How does a small helical protein grip a surface that is partly greasy and partly charged? The site on this bacterial helix-turn-helix transcriptional regulator mixes nonpolar side chains with arginines, glutamates and exposed backbone. A binder has to cover the nonpolar parts without stranding polar groups away from water. Nothing here was tested at the bench: all structures and effects on binding are a model's predictions.

The target sequence: MIRREPRGPLRLFVQMLWYSDDTADRDGRFERERVLPTGSMHVVVRLTDPPLRVFDGAGIATDVGRAVIGGARSTFYERDISRPSRSVGALLCPGGALPLLGIPAETFAERHTALEDVWGSAALELRDRLLEVGSPHAALDLFESALAARFPRVRGVNPVVAHALARFETTFDVGAVVDETGYSHRHFITMFHEAVGLTPKRYCRVRRFQRVLSRAASTRPWSEIALDAGYSDQAHFTREFRELAGVSPSRFRLLSPAHAHHVPIDTPSSNSFKTVRARRGKIGP

The starting design, a 65-residue minibinder with three helices: MTYEEFASYFEGVDLEEAFYILFLYLLQFNSKYLSGKADEKFTEERLQDIYYTLKFILEKIKEEE

Structure prediction before any mutation:
């Protein structure tokens, strides 16, 4: 996997670009993986078949497409990894949907959407061009250029929301941050949800969880990691971790996933997590 | 990145939007700095981007006079 930051002003709205190729590294024993929430949206173009397939909480599969938008999610989702894939993608900054896609993040929340539904034929043309380039770096350059061509199409993130996002880098006290804005809590929640795709409370839950995941591979006690991440007590930590990851903290550490955001799932029989191979990178759909 | 390359991102951008982009850069920088996550590379790149954005704004103000 190749990861890089975008160049120039695009970095205000795109955190990371990646090229992923698992055709040589693929374990092959796993057919699904759980993707843990990041609080951010992503745009991915798959360079191989089949299309992206995701599963809901009832296990019902949906084929989304070969170029997709991943909405901000407040809990995990599952995707099909039964076939090898190559892809190029972008992780958006919170609030990046409106400036880059022209549509509020709320519209995409908790689901995947085909990029063609937003960009029309330009999505298909981009994929065709990406299939023609001969190297991962050329694909990254082309994808970055396609995103940059949409910059800036609409005013950026609402300044009130941008302020709150900045404050949430150092505090999870939602009430205090809302008070700083001078808006009613109800009005602020509406503005934030529209721009980010999650309510402030759900966003902060996901961000706190991400602080834990960044330290999960260490040998530190969970109590210490949870305290450093801003959880009030162990029961609060354990409950939220289960909600967002679908497994307990202890079970997660036993599974020892190679990439903290991507937990291979043993379907429907054996416990294959104990043999999970290392994965490249931490960013993906 | 050269100023000319950077400024090309602002083709068709009006003055109000350019100021908003400067505001977003300053917010991002301040947030990263206050959280202790602004390393030397981030700092150098963002300060250059901020400078280039302000340079574009000043040139556009002069152009519109």
């Amino acid at each position: 996997m190749i990861r890089r930051e975008p160049r120039g002003p695009l970095r205000l709205f795109v955190q990371m670009l990646w090229y992923s190729d698992d055709t040589a590294d693929r374990d092959g024993r796993f057919e699904r993986e759980r993707v843990l929430p990041t609080g951010s949206m992503h745009v991915v173009v798959r360079l191989t078949d089949p299309p992206l397939r995701v599963f809901d909480g009832a296990g019902i599969a949906t084929d989304v497409g070969r170029a997709v938008i991943g909405g901000a999610r407040s809990t995990f989702y599952e995707r099909d990894i039964s076939r090898p894939s190559r892809s190029v993608g972008a992780l958006l900054c919170p609030g990046g949907a409106l400036p880059l896609l022209g549509i509020p993040a709320e519209t995409f929340a908790e689901r995947h959407t085909a990029l063609e539904d937003v960009w029309g034929s330009a999505a298909l043309e981009l994929r065709d061009r990406l299939l023609e380039v001969g190297s991962p770096h050329a694909a990254l350059d082309l994808f970055e250029s396609a995103l940059a061509a949409r910059f800036p199409r609409v005013r950026g993130v609402n300044p009130v929301v941008a302020h709150a996002l900045a404050r949430f880098e150092t505090t999870f006290d939602v009430g205090a941050v809302v008070d700083e804005t001078g808006y009613s809590h109800r009005h602020f929640i509406t503005m934030f949800h529209e721009a980010v795709g999650l309510t402030p409370k759900r966003y902060c839950r996901v961000r706190r969880f991400q602080r834990v995941l960044s330290r999960a591979a260490s040998t530190r006690p969970w109590s210490e990691i949870a305290l450093d991440a801003g959880y009030s007590d162990q029961a609060h930590f354990t409950r939220e971790f289960r909600e967002l990851a679908g497994v307990s903290p202890s079970r997660f550490r036993l599974l020892s996933p190679a990439h903290a955001h991507h937990v291979p799932i043993d379907t429907p029989s054996s416990n294959s997590f104990k043999t999970v191979r290392a994965r490249r990178g931490k960013i993906g759909p | 990145m050269t100023y000319e390359e950077f400024a090309s991102y602002f083709e068709g951008v009006d003055l109000e939007e350019a100021f908003y982009i400067l505001f977003l850069y300053l917010l991002q920088f301040n947030s990263k700095y206050l959280s202790g996550k602004a390393d030397e590379k981030f700092t150098e790149e963002r300060l250059q981007d901020i400078y280039y954005t302000l340079k574009f704004i000043l040139e556009k103000i002069k152009e519109e006079e």

Every mutation is in the binder, and each variant is built on the running best and compared with it.

Problem: What happens with E5D and F10Y in helix 1, plus F23H in helix 2?

Solution: The result is a large predicted loss. The shorter D5 gives up the salt bridge to target R7, and polar H23 leaves target P159, which phenylalanine covered. Y10 keeps target P9 and adds F151, apparently too little to compensate.

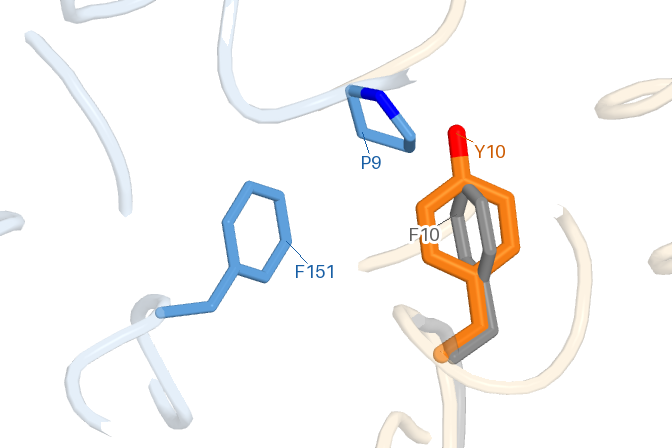
F10Y beside target P9 and F151, with the old side chain gray, the new one orange and target residues blue. Throughout, dashed lines are the polar contacts of just the one model drawn; the text follows the consensus of the predictions, so the two can differ.

Problem: How does the design respond to V13Q, in the first loop, and S31T, in helix 2?

Solution: It is predicted to bind more tightly. Valine only grazed target P152, whereas glutamine's longer, polar side chain hydrogen-bonds to its backbone. T31 trades serine's backbone hydrogen bond with target A166 for contact with both A166 and E169, and binder I21 gains target L12 and F13. Either mutation could be responsible, and both carry forward in the new running best.

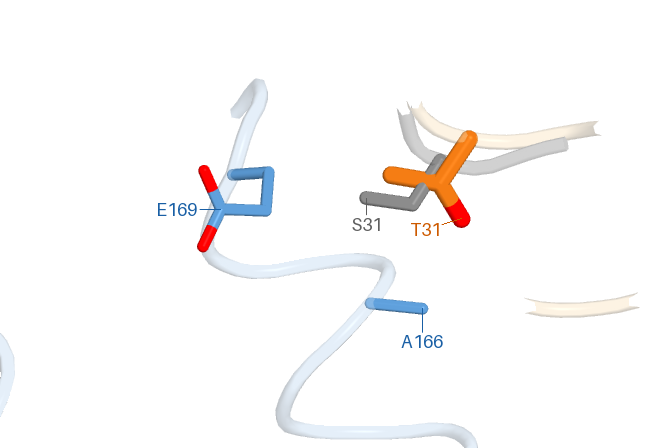
S31T with target A166 and E169.

Problem: What do Y20F and L24D do to helix 2?

Solution: Predicted binding is far weaker. Without the hydroxyl, residue 20 loses its hydrogen bond to the target's V157 backbone and shifts from V157 and P159 to R155. D24 forms a salt bridge with R155, but abandons target F13 and puts a charge against nonpolar L12, a likely cost. Binder E45 also loses its salt bridge to target R11.

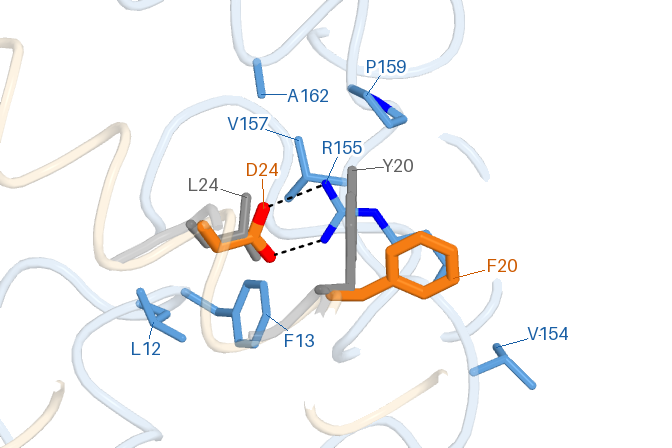
L24D and Y20F among target L12, F13, R155, V157 and P159.

Problem: What about M1W at the N-terminus, L27W in helix 2 and E45R in helix 3?

Solution: This variant is predicted to bind much more weakly, and the model cannot place it reliably. Previously M1 lay against target R7 and G8, L27 against A162 and A166, and E45 paired with R11. Tryptophan may be too bulky, and arginine may repel R11, but neither idea can be checked without a dependable structure.

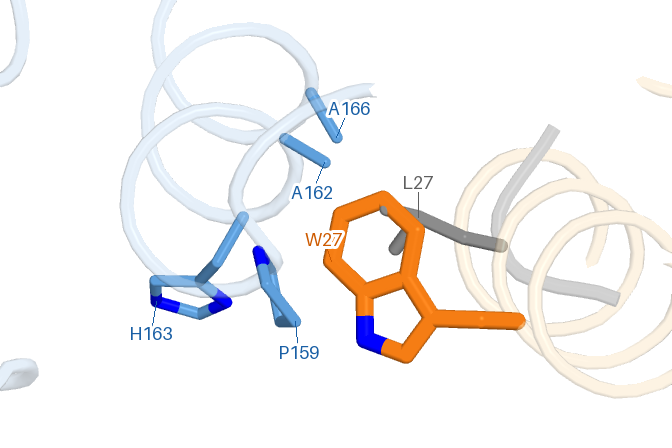
L27W near target A162, H163 and A166.

Problem: How do Y25E in helix 2 and D49A in helix 3 fare?

Solution: They bring a predicted loss. E25 still meets target L12 but lacks tyrosine's hydrogen bond to the G8 backbone, and alanine cannot replace aspartate's salt bridge to target R11. Binder Q28 gains a hydrogen bond to the L12 backbone while Y20 loses its bond to V157, so the effects spread beyond the mutated sites.

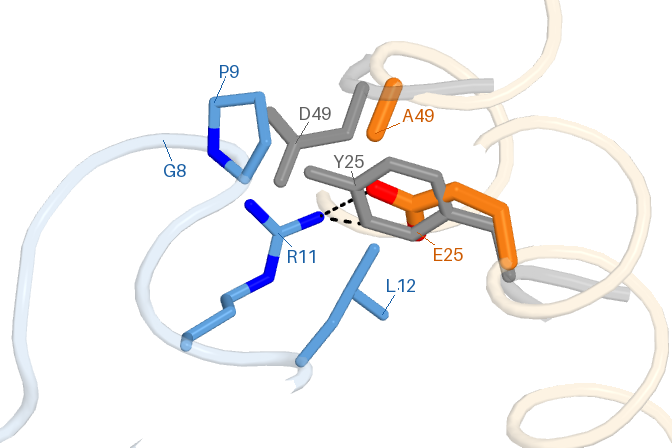
Y25E and D49A with target G8, P9, R11 and L12.

Problem: What comes of I21L in helix 2, with R46K and D49M in helix 3?

Solution: Predicted binding is weaker. Isoleucine nestled against target L12 and F13, while leucine, the same size but branched differently, only skims L12 and V154. K46 stays near the positive R11 without arginine's packing, and M49 exchanges the R11 salt bridge for contact with target G8. Both shape and charge may contribute.

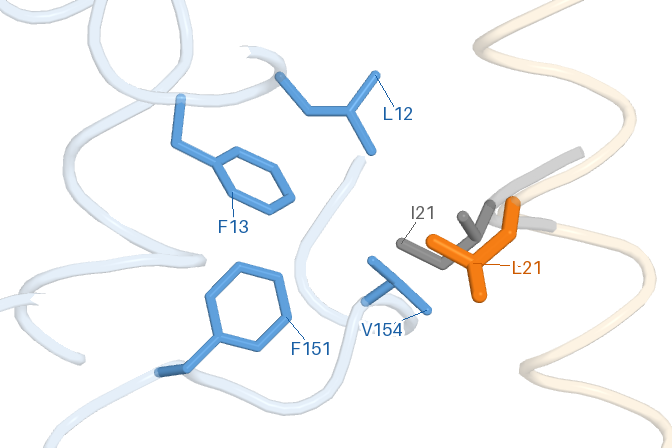
I21L among target L12, F13, F151 and V154.

Problem: What is the effect of pairing I21V in helix 2 with E45Q in helix 3?

Solution: The predicted loss is large. Valine, one carbon shorter, loses target F13 and scarcely reaches L12. Neutral Q45 still touches target R11 and removes a like-charge encounter with target E5, but it forfeits the salt bridge.

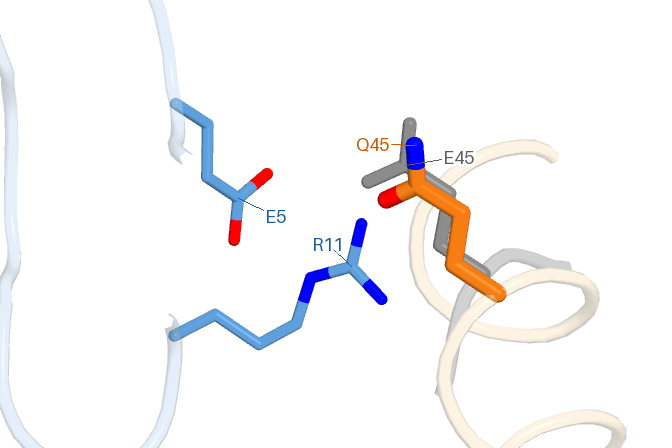
E45Q with target E5 and R11.

Problem: What follows from Y9F in helix 1, plus T31L and S35Y in helix 2?

Solution: The variant is predicted to bind far more weakly. F9 keeps tyrosine's contacts with target P9, A148 and F151. L31 retains target A166 but loses E169, and Y35 rests against T170, which serine only brushed. Extra bulk may suit this end of helix 2 poorly, though the contacts do not explain so large a drop.

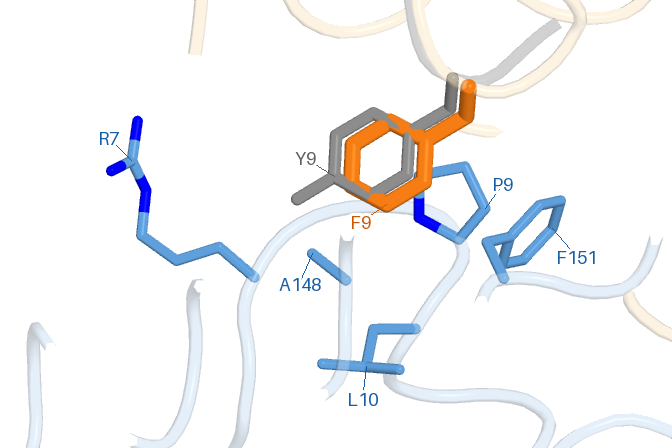
Y9F with target P9, A148 and F151.

Problem: Where do E5W in helix 1 and K41R in helix 3 lead?

Solution: They lead to much weaker predicted binding. Tryptophan lies against target R7 but cannot form glutamate's salt bridge, and binder M1 loses R7 too. Residue 41 has no lasting target contact either way, which points to position 5 without proving it.

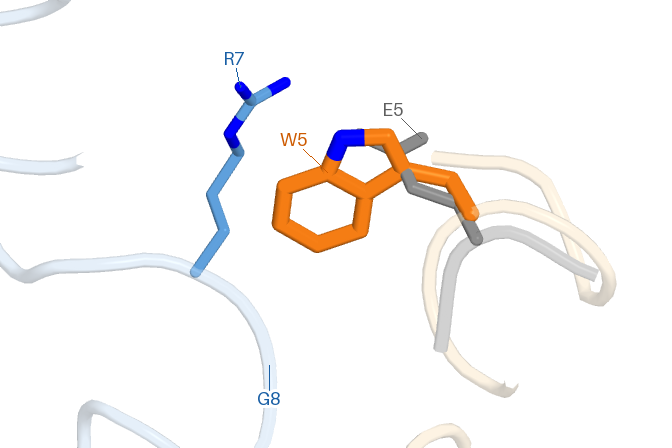
E5W beside target R7 and G8.

Problem: What happens with F6E in helix 1 and Y20Q in helix 2?

Solution: There is a steep predicted loss, and no trustworthy bound arrangement emerges. F6 had covered target G8 and P9, and Y20 had covered V157 and P159. Flexible polar side chains are plausibly poor substitutes for rings on these nonpolar surfaces.

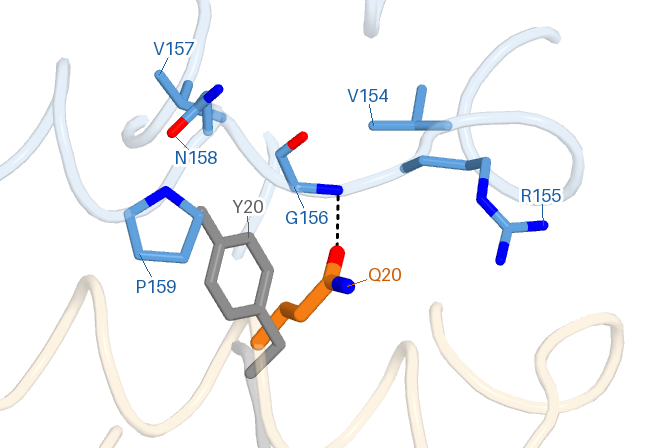
Y20Q along the target stretch from V154 to P159.

Problem: How does Y9I in helix 1 combine with G12Q in the first loop?

Solution: Predicted binding weakens sharply. Isoleucine keeps target P9 and F151 but misses A148, and Q12 finds no stable partner where glycine grazed R153. Binder D14 gains a salt bridge to R153, yet I21 loses target L12 and F13, and F23 loses P159. The nonpolar center of the interface seems to loosen.

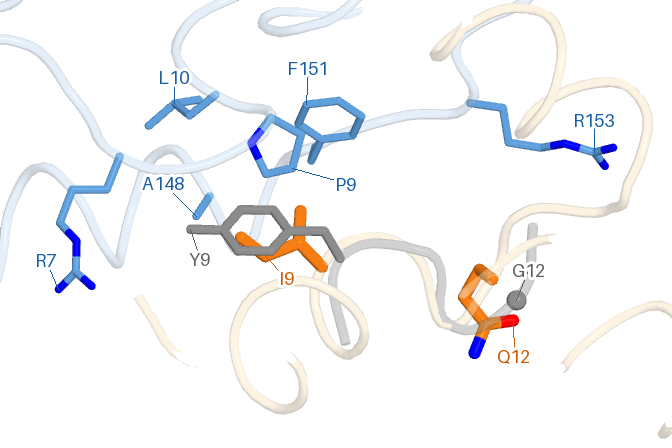
Y9I and G12Q with target P9, A148, F151 and R153.

Problem: What do F10A in helix 1 and Y25M in helix 2 change?

Solution: The design is predicted to bind much more weakly. M25 touches target P9 and L12 but lacks tyrosine's hydrogen bond to G8. Alanine removes F10's light contact with P9 and F151, and binder Y9 also loses F151. The F10 ring may therefore help by supporting its neighbors.

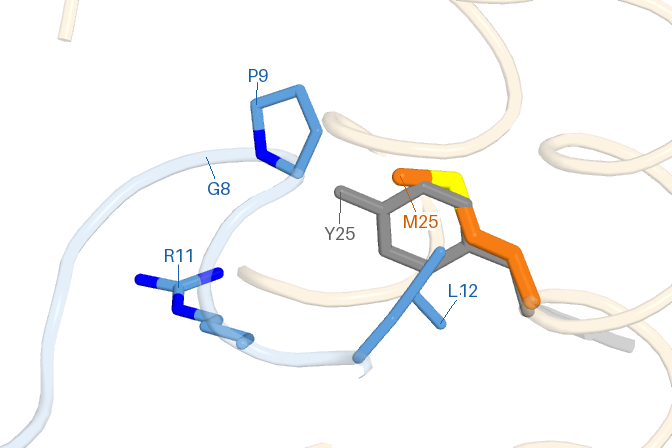
Y25M with target G8, P9 and L12.

Problem: What about Q13M in the first loop, I21Y in helix 2 and R46K in helix 3?

Solution: Together they give a large predicted loss. Methionine drops the hydrogen bond to the target's P152 backbone, and K46 again fails to pack against R11. Y21 adds target F151 to L12 and F13, but binder Y20, L24 and Y25 all lose interactions, as though the larger ring displaces its helix.

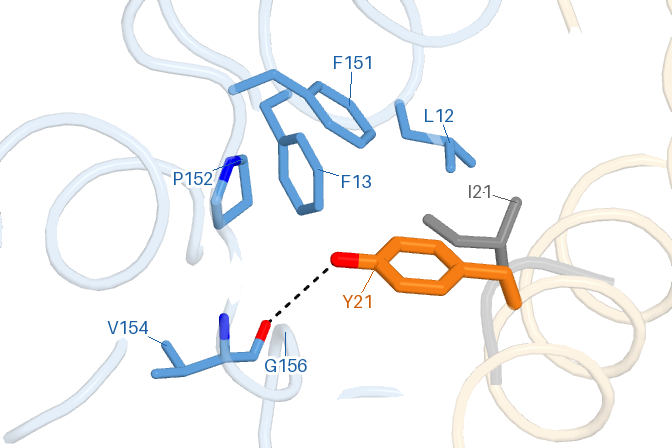
I21Y among target L12, F13 and F151.

Problem: How do T31A and S35A in helix 2 fare alongside D49E in helix 3?

Solution: The result is a predicted gain. A31 keeps threonine's contacts with target A166 and E169, while A35, like serine, stays at the fringe near T170. The longer E49 preserves the R11 salt bridge and adds packing against G8 and R11. Binder L27 gains target H163 and Q28 hydrogen-bonds to the L12 backbone, although Y25 loses its bond to G8. Alanine's preference for helices and glutamate's reach could both help. All three mutations enter the running best.

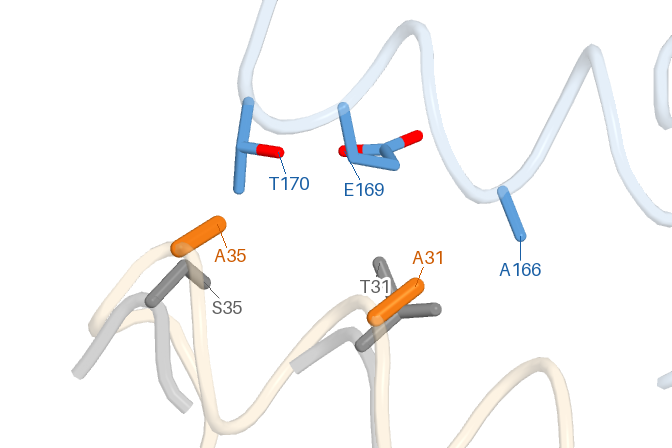
T31A and S35A with target A166, E169 and T170.

Problem: What happens when helix 2 takes Y20F and Q28K?

Solution: Predicted binding is essentially unchanged, so the running best stays. F20 remains against target V157 and P159, and K28 against L12, but both lose backbone hydrogen bonds. Binder I21 loses L12 and F13, while D14 gains a salt bridge to target R155, a possible offset. Since Y20F is tolerated here, L24D is the likelier cause of the earlier loss.

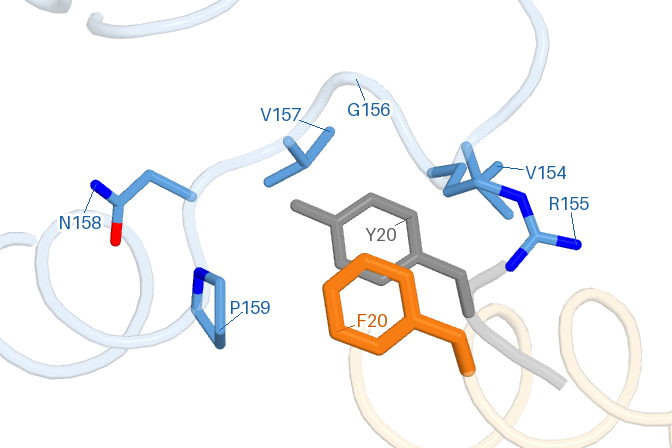
Y20F beside target V154, V157 and P159.

The best design overall carries V13Q, S31A, S35A and D49E. It is predicted to bind more tightly than the start, with a confidently modelled interface.

Its sequence: MTYEEFASYFEGQDLEEAFYILFLYLLQFNAKYLAGKADEKFTEERLQEIYYTLKFILEKIKEEE

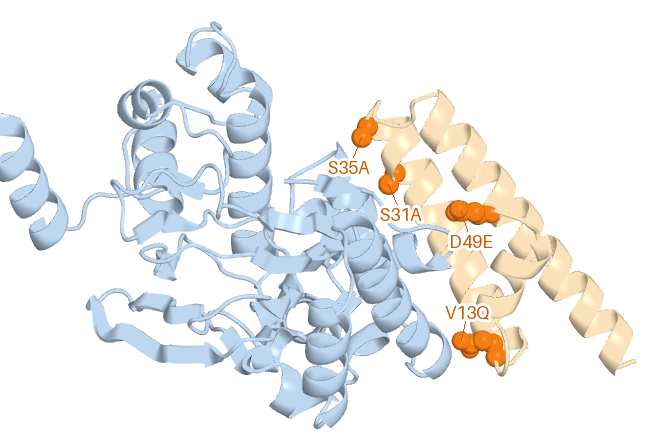
The final complex, with the target pale blue, the binder pale orange and side chains that differ from the start as orange spheres.

So what does this target want? Because the mutations came in groups, the lessons for individual positions are inferences. The predictions favor a well-fitted nonpolar center: aromatic rings at binder positions 6, 9 and 10 around target P9, isoleucine at 21 and leucine at 24 against L12 and F13, and tyrosine at 25 beside them. Rings at 20 and 23 cover P159, with the hydroxyl at 20 apparently optional, and L27 covers A162 and A166.

Around that center, the predictions favor glutamine at 13 for the target's P152 backbone and small residues at 31 and 35. They also favor acids facing the target's arginines: E5 for R7, and E45 and E49 for R11. Every variant that removes one of these acids has weaker predicted binding. Avoid that, along with charges in the nonpolar center, reshaping position 21 and adding bulk near A166.